Antibody variants against a Rhizobium DUF1476 protein

The target was a DUF1476 domain-containing protein from Rhizobium. Its site combined a helix rich in charged and aromatic residues with the end of another helix and the adjoining glycine-rich loop.

Target sequence: MADLGDRKKAMEDQYFQDAERSIKLKSRMDRLLAQWIAGLIGRDDVAGYGAEITDARFKGGGDAGVLSKAISDLQAAGQNVSEQDVSAKMSEFLVEAAGQP

Starting antibody Fv: VH: EVQLLESGGGVVQPGGSLRLSCAASGFTYGIYAMNWVRQAPGRGLEWVSAIIQALDLIYYADSVKGRFTISRDNSKNTLYLQMNSLRAEDTAVYYCAKVDFYLRDGRYYRGEVYWGQGTLVTVSS VL: DIVMTQSPLSLPVTPGEPASISCRSSQSLLRSDGRNYLDWYLQKPGQSPQLLIYLASNRASGVPDRFSGSGSGTDFTLKISRVEAEDVGVYYCMQSYGRFPTFGQGTRLEIK

Predicted structure:
């Protein structure tokens, strides 16, 4: 197993290394969010909707871009879901995503 | 085509503040890092700060941590560097740079890098 | 911090002749993915830096094939097979392995 020095070095690795770890976490969160929204808006193609959520992230929006798309899609489907409700769900899914191996 | 245009440079006294801007165009998609890199007169290049916009990750060089703040405005596709408590050693041309990432199977792959033309910051009394 | 050391710092070259620039890092830039996190940049007089080589050996878009990069671990080389007048400027190596990027001191290439 890695010794203490190896773990300290890994914890101090810089933003290129952080990108790999972060994309795993964000991808899991986006997938969970897409599943939840697809069910609410009646979207059968859950994987395709997941790709749309991911696109909102990668258009330079990050979490804010995902939130904006989620709100827009829910409103277009007539769902009475507030921005606060969607933000709370994103936080819940982030915790769930972080708990997986 | 990727274009980056820096602005906001000027002359300021030690202890003063400046806000640099980098207006970006020619890209709207992907995972990339936006960077500030500076070059003091007659010196080499020094990385200052970065943001990975899609991942909401922000980093600073030790020499500027606590004094400089990187941020962005997605609606304007503009990167900012708020510089406070400026010192003579902060005198430099400040470049904005875009670093592309490619992600496959959760792994990072580095791509092209694009640079702006720079904006001069002079800190003198 | 990872220290990047270039040699030579000044490189006068006759047009048409080859040139070679060395870069040494204070620690290995090789990650477990098999890639070396080392870039080469050229800063022409009065211009911003431009990427030549990324990840030790990959030419950036639009870079002529007379430029090549090699090396692994701590020792890297940029080669220009036949120097042209447009190649003048300062060449920098940069690591993207550690906590934050760091640059070599630069190598000034001149036509003699």
């Amino acid at each position: 197993m890695a010794d203490l020095g190896d773990r300290k070095k890994a914890m101090e690795d810089q933003y290129f290394q952080d990108a790999e770890r972060s994309i795993k976490l964000k991808s899991r969160m986006d997938r969970l969010l897409a599943q939840w929204i697809a069910g609410l808006i009646g979207r059968d193609d859950v994987a395709g909707y997941g790709a749309e959520i991911t696109d909102a992230r990668f258009k330079g929006g990050g979490d804010a871009g995902v939130l904006s798309k989620a709100i827009s899609d829910l409103q277009a489907a007539g769902q009475n879901v507030s921005e606060q409700d969607v933000s709370a769900k994103m936080s819940e899914f982030l915790v769930e995503a972080a708990g997986q191996p | 085509e990727v274009q980056l245009l820096e602005s906001g440079g000027g002359v300021v006294q030690p202890g003063g503040s400046l806000r640099l801007s980098c207006a970006a165009s020619g890209f709207t998609y992907g995972i990339y890092a936006m960077n500030w890199v500076r070059q003091a007169p007659g010196r080499g290049l020094e990385w200052v700060s970065a943001i990975i916009q899609a991942l909401d990750l922000i980093y600073y060089a030790d020499s500027v941590k606590g004094r400089f703040t990187i941020s962005r405005d997605n609606s304007k596709n503009t990167l900012y560097l708020q510089m406070n408590s400026l010192r003579a050693e902060d005198t430099a041309v400040y470049y904005c740079a875009k670093v592309d990432f490619y992600l496959r199977d959760g792994r990072y792959y580095r791509g092209e890098v694009y640079w702006g033309q720079g904006t001069l910051v002079t800190v003198s009394s | 911090d990872i220290v990047m050391t270039q040699s030579p710092l000044s490189l006068p070259v006759t047009p048409g002749e080859p040139a070679s620039i060395s870069c040494r890092s204070s620690q290995s830039l090789l990650r477990s993915d098999g890639r070396n996190y080392l870039d080469w940049y050229l800063q022409k007089p009065g211009q911003s830096p431009q990427l030549l080589i990324y990840l030790a050996s990959n030419r950036a878009s639009g870079v002529p094939d007379r430029f090549s990069g090699s090396g692994s671990g701590t020792d890297f080389t940029l080669k220009i097979s036949r120097v042209e007048a447009e190649d003048v400027g300062v060449y920098y190596c940069m690591q993207s392995y550690g906590r934050f990027p760091t640059f070599g001191q630069g190598t000034r290439l001149e036509i003699k």

Numbering is sequential along each chain. Antibody residues are marked VH or VL, and unmarked residues belong to the target. All structures and changes in binding described here were predicted by a computational model, not observed.

1. The first candidate combined VH Y29R, VH Q53W and VL R31G. VH Y29 had contacted D55, F58 and K59, VH Q53 had grazed the loop, and VL R31 had touched Q17. The calculation disfavored the set. It gave no reliable complex, leaving the cause unclear.

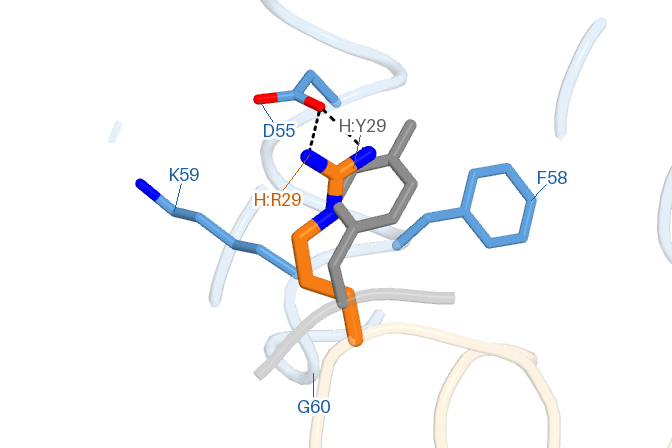
VH Y29R near D55, F58 and K59, with the old side chain gray, the new one orange and target residues blue. Only one of the repeated predictions is pictured each time, with dashes for its possible hydrogen bonds; the discussion ignores those that don't recur across predictions.

2. VH A54K replaced an alanine that lay against R57 and F58 and hydrogen-bonded to R57 through its backbone. The mutation was expected to hurt. The antibody could not be placed with confidence, perhaps because lysine needed too much room.

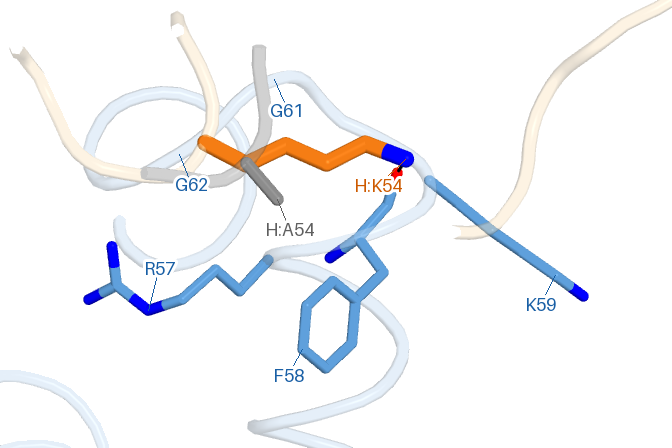
VH A54K beside R57, F58 and K59.

3. VH D56H, VH L57W, VH F101V and VH Y108F altered residues touching D63, D18, A19 and F16. By the model, this candidate was less likely to bind. Its position was uncertain, and no single mutation could be blamed.

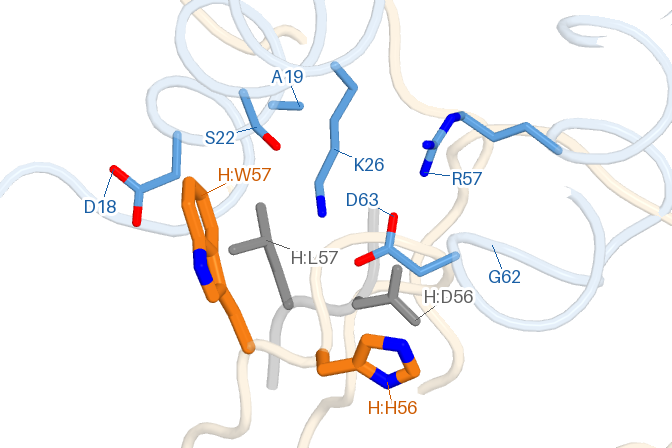
VH L57W and VH D56H overlaid on the parent's pose, near D18, K26, R57 and D63.

4. Next came VH Y29F, VH Q53W, VL Y97F and VL P101H. VH Y29 had hydrogen-bonded to D55 and VL P101 had rested on Y15, while the other two made glancing contacts. The combination was disfavored, with no dependable structure to explain why.

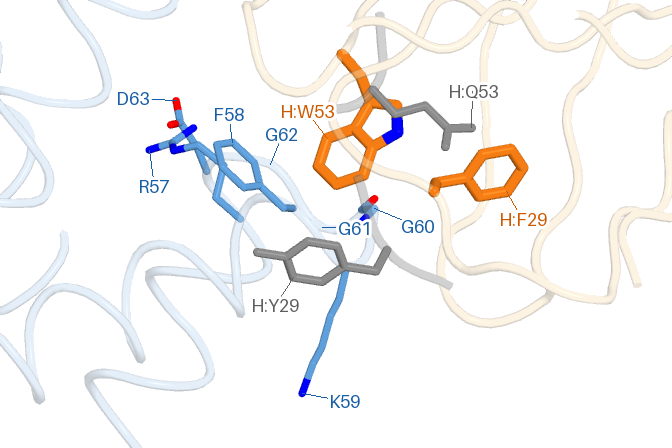
VH Y29F and VH Q53W overlaid on the parent's pose, near F58, K59 and G60.

5. VH A54L changed the alanine against R57 and F58 to leucine. This was expected to hurt, and the binding geometry was unresolved. Since charged and hydrophobic replacements both fared worse, size was the likely problem.

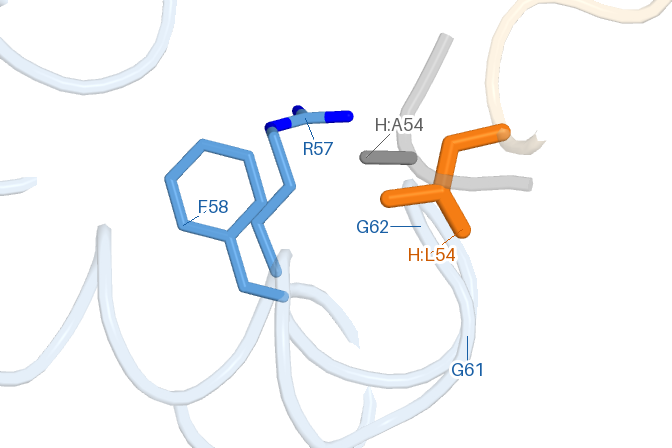
VH A54L beside R57 and F58.

6. VH I52F, VH D56G, VL S96N and VL R99H replaced contacts with Y15, D63, F16 and, faintly, Q14. The model rated binding less likely. It offered no trustworthy arrangement from which to separate the effects.

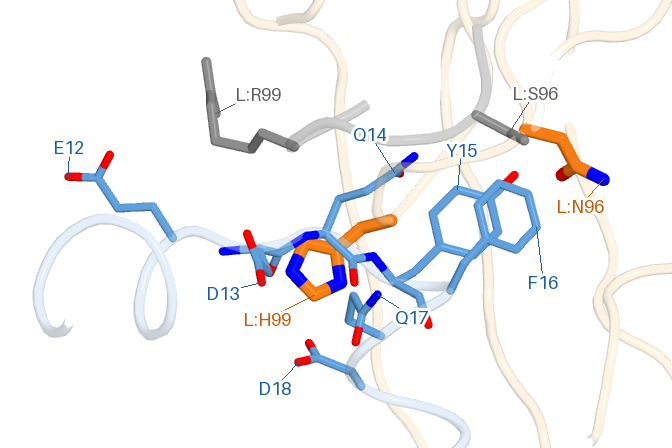
VL R99H and VL S96N overlaid on the parent's pose, around Q14, Y15 and F16.

7. VH L57V shortened a side chain that leaned on D18. The calculation disfavored it. No clear complex emerged, but leucine's reach and shape may have suited the helix surface better.

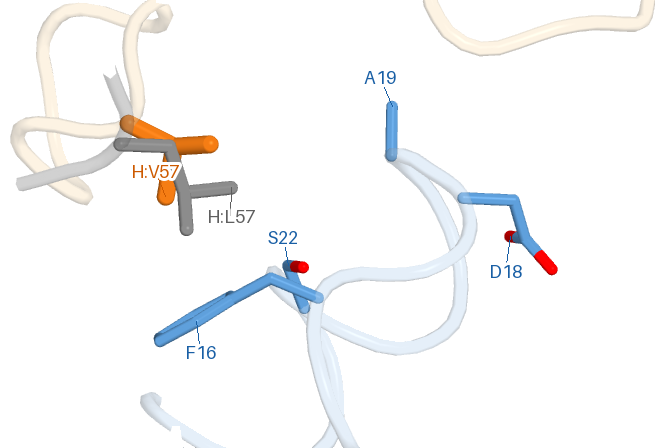
VH L57V near D18, A19 and S22.

8. VH A50F, VH D56K and VL S96D changed residues touching Y15, D63 and F16, respectively. Together they were expected to hurt. Added bulk or altered charge could have been responsible, though the structure was too uncertain to tell.

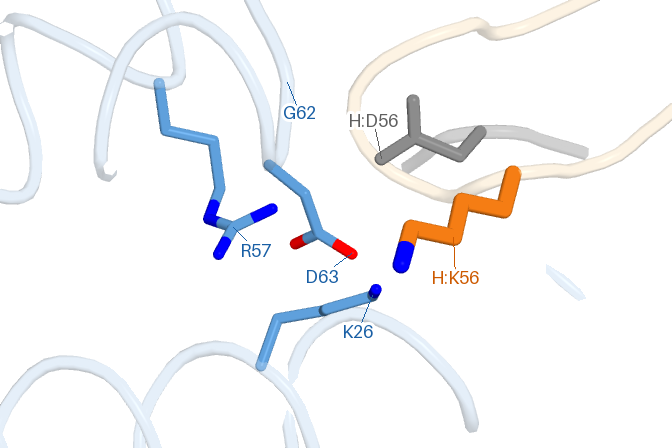
VH D56K overlaid on the parent's pose, near K26, R57 and D63.

9. This candidate carried VH A54T, VH L55Y, VH D56Y and VH Y108H. The first three positions spanned the site from A19 and I23 to R57 and D63, and the last touched F16. Binding was less likely, by the model. Placement was unreliable, possibly because three enlarged neighbors crowded CDR-H2.

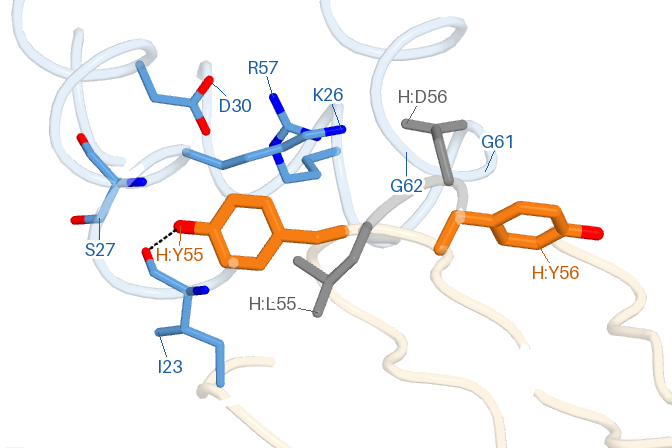
VH L55Y and VH D56Y near I23, K26 and R57.

10. VH L57T, VH R110K, VL R31K and VL G98S altered contacts with D18, F16, Q17 and Q14. The calculation disfavored them and settled on no convincing complex. Preserving the charges was apparently not enough.

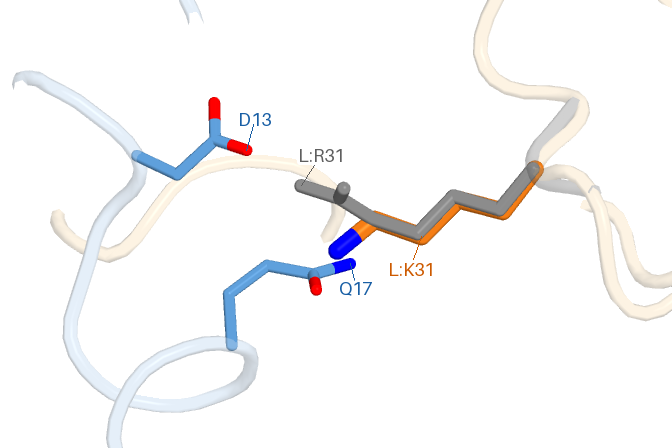
VL R31K overlaid on the parent's pose, near D13 and Q17.

11. VH Y59K, VL Y37I and VL P101H came together. VH Y59 had touched Y15 and hydrogen-bonded to D18, VL P101 had touched Y15, and VL Y37 had no lasting contact. The set was expected to help and became the parent sequence. Both VH K59 and VL H101 met Y15, and VL R35 gained a salt bridge to E20. The D18 bond disappeared, as did contacts from VH N35, VH A50 and VH L57. The new charge pair may have outweighed those losses, but no mutation was tested alone.

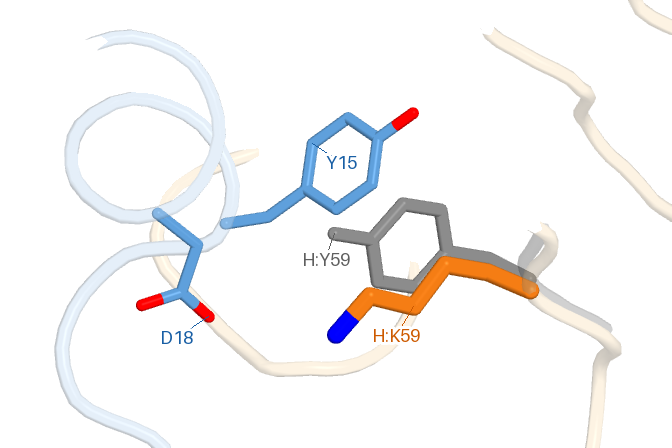
VH Y59K beside Y15 and D18.

12. VH A33F, VL Y97H and VL R99M followed. VL Y97 had hydrogen-bonded to Q14, while VH A33 and VL R99 brushed Y15 and E12. By the model, this candidate was far less likely to bind. Crowding near Y15 or a disturbed Q14 contact was plausible, but no reliable structure supported either.

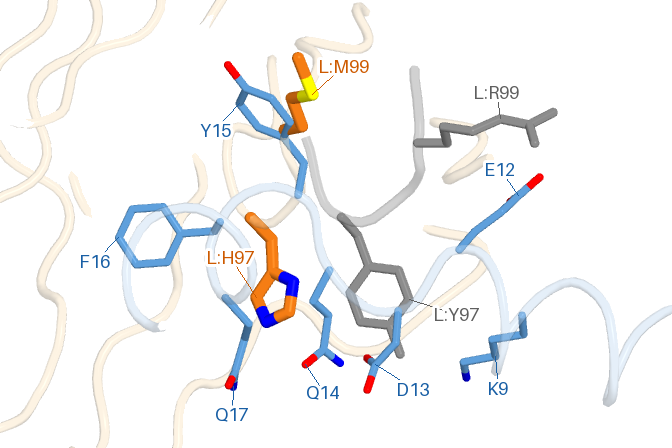
VL Y97H and VL R99M overlaid on the parent's pose, near E12, Q14 and Y15.

13. VH F101L removed a ring that rested against F16 and A19. It was expected to make little difference and was not kept. Leucine only grazed F16, suggesting that the ring's packing was dispensable.

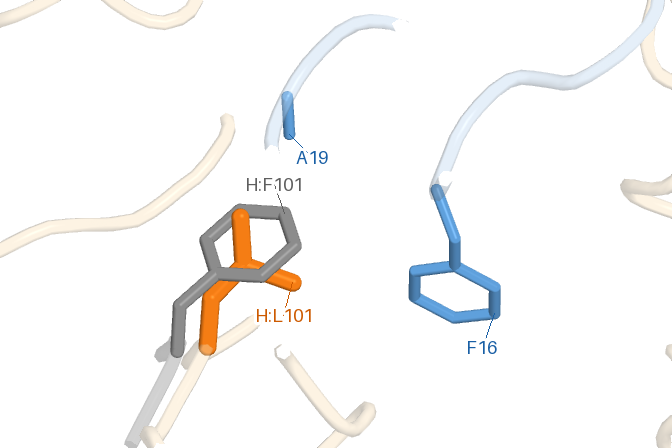
VH F101L beside F16 and A19.

14. VH Y29R, VH R110I and VL R31G replaced a tyrosine contacting D55 and F58 and arginines touching F16 and Q17. The calculation disfavored the trio. VH R29 formed a salt bridge with D55 and VH L57 regained D18, but VH I110 had no steady partner and VL G31 merely brushed D13. Lost packing may have cost more than these gains returned.

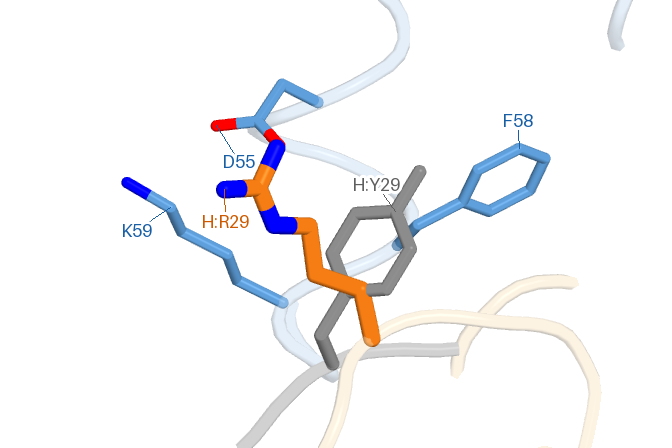
VH Y29R near D55, F58 and K59.

15. VH D56K reversed the charge of an aspartate that now formed salt bridges with K26 and R57 and hydrogen-bonded to the D63 backbone. It was expected to hurt greatly. The model could not position the antibody reliably, probably because attraction to two basic residues had become repulsion.

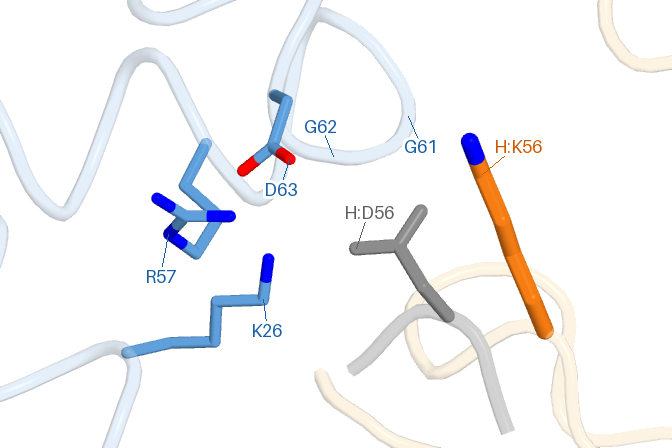
VH D56K among K26, R57 and D63.

16. This candidate combined VH Y29D, VH K59Y, VH F101L and VL S96T. VH Y29 had contacted D55 and F58, VH K59 had met Y15, VH F101 had covered F16 and A19, and VL S96 had skimmed Y15 and F16. The calculation favored it, making it the parent sequence. The restored VH Y59 hydrogen-bonded to D18, VH D29 touched K59, VL T96 met Y15, and VH L101 had no stable contact. Elsewhere, VH L55 gained a backbone hydrogen bond to S22, VH L57 reached D18 and VH Y108 reached A19. A closer fit along the helix may have explained the shared gain.

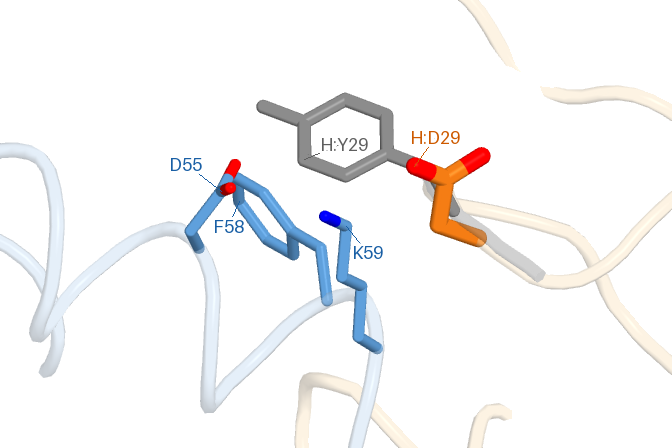
VH Y29D near D55, F58 and K59.

17. VH D56Q put a neutral amide in place of the aspartate bridging K26 and R57. Binding was far less likely, by the model. Glutamine still touched D63 but lost the bond to its backbone and both salt bridges. Hydrogen bonds from VH G30, VH A54 and VH N74 to F58, R57 and G60 also vanished. As with lysine, removing the negative charge seemed to release an anchor.

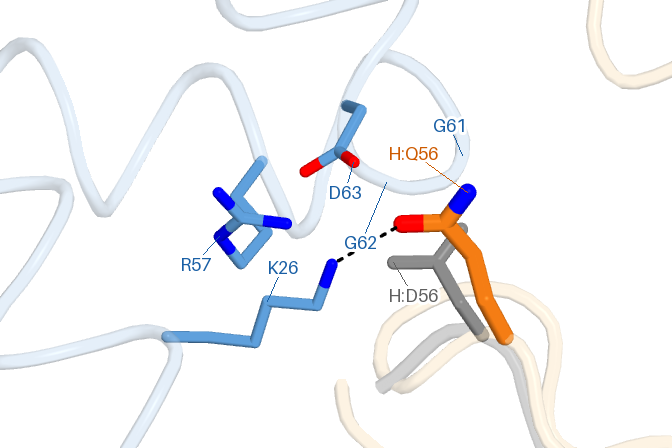
VH D56Q among K26, R57 and D63.

18. VH Y102R changed a CDR-H3 residue with no persistent target contact. It was expected to help and was kept. Arginine made no steady contact either, while VH D29, VH G30 and VH Y108 lost interactions with K59, F58 and A19. The contacts did not explain the gain.

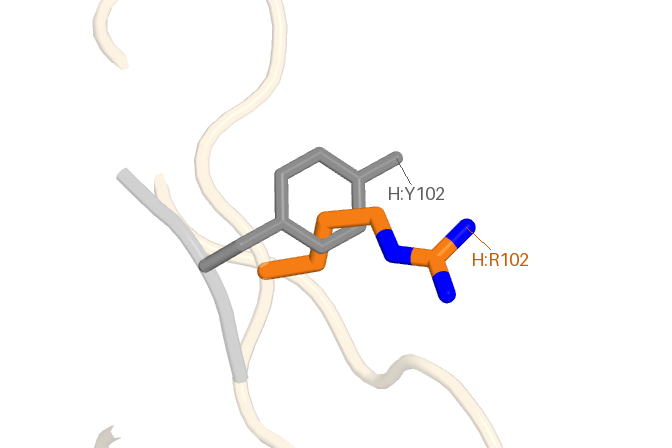
VH Y102R, with no target residue close enough to be drawn.

Candidate 18 was the best overall, predicted to be far more likely to bind than the start, with a confidently modelled interface. It carried VH Y29D, VH F101L, VH Y102R, VL Y37I, VL S96T and VL P101H.

Final sequence: VH: EVQLLESGGGVVQPGGSLRLSCAASGFTDGIYAMNWVRQAPGRGLEWVSAIIQALDLIYYADSVKGRFTISRDNSKNTLYLQMNSLRAEDTAVYYCAKVDLRLRDGRYYRGEVYWGQGTLVTVSS VL: DIVMTQSPLSLPVTPGEPASISCRSSQSLLRSDGRNILDWYLQKPGQSPQLLIYLASNRASGVPDRFSGSGSGTDFTLKISRVEAEDVGVYYCMQTYGRFHTFGQGTRLEIK

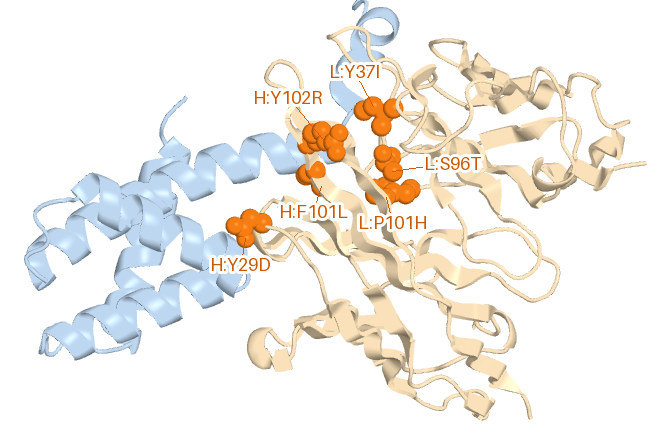
The final complex, with the target pale blue, the binder pale orange and side chains that differ from the start as orange spheres.

The predictions most clearly favored aspartate at VH 56, facing K26 and R57, despite the nearby acidic D63. Around it, they preferred a small alanine at VH 54 and leucine at VH 57. In the final model, hydrophobic VH I31 and VH L55 covered I23, while VH I52, VH Y59 and VL H101 surrounded Y15 and VL I37 met F16. VL Y97 made backbone hydrogen bonds with Q14 and Y15. Arginines answered the helix's acidic residues: VH R107 paired with E20, VL R31 with D13 and E20, and VL R99 with D18. None of these latter positions was tested alone.

The calculation also favored arginine over tyrosine at VH 102, for unexplained reasons, and did not require a ring at VH 101. It argued against enlarging VH 54, shortening VH 57 and, above all, neutralizing or reversing the charge at VH 56.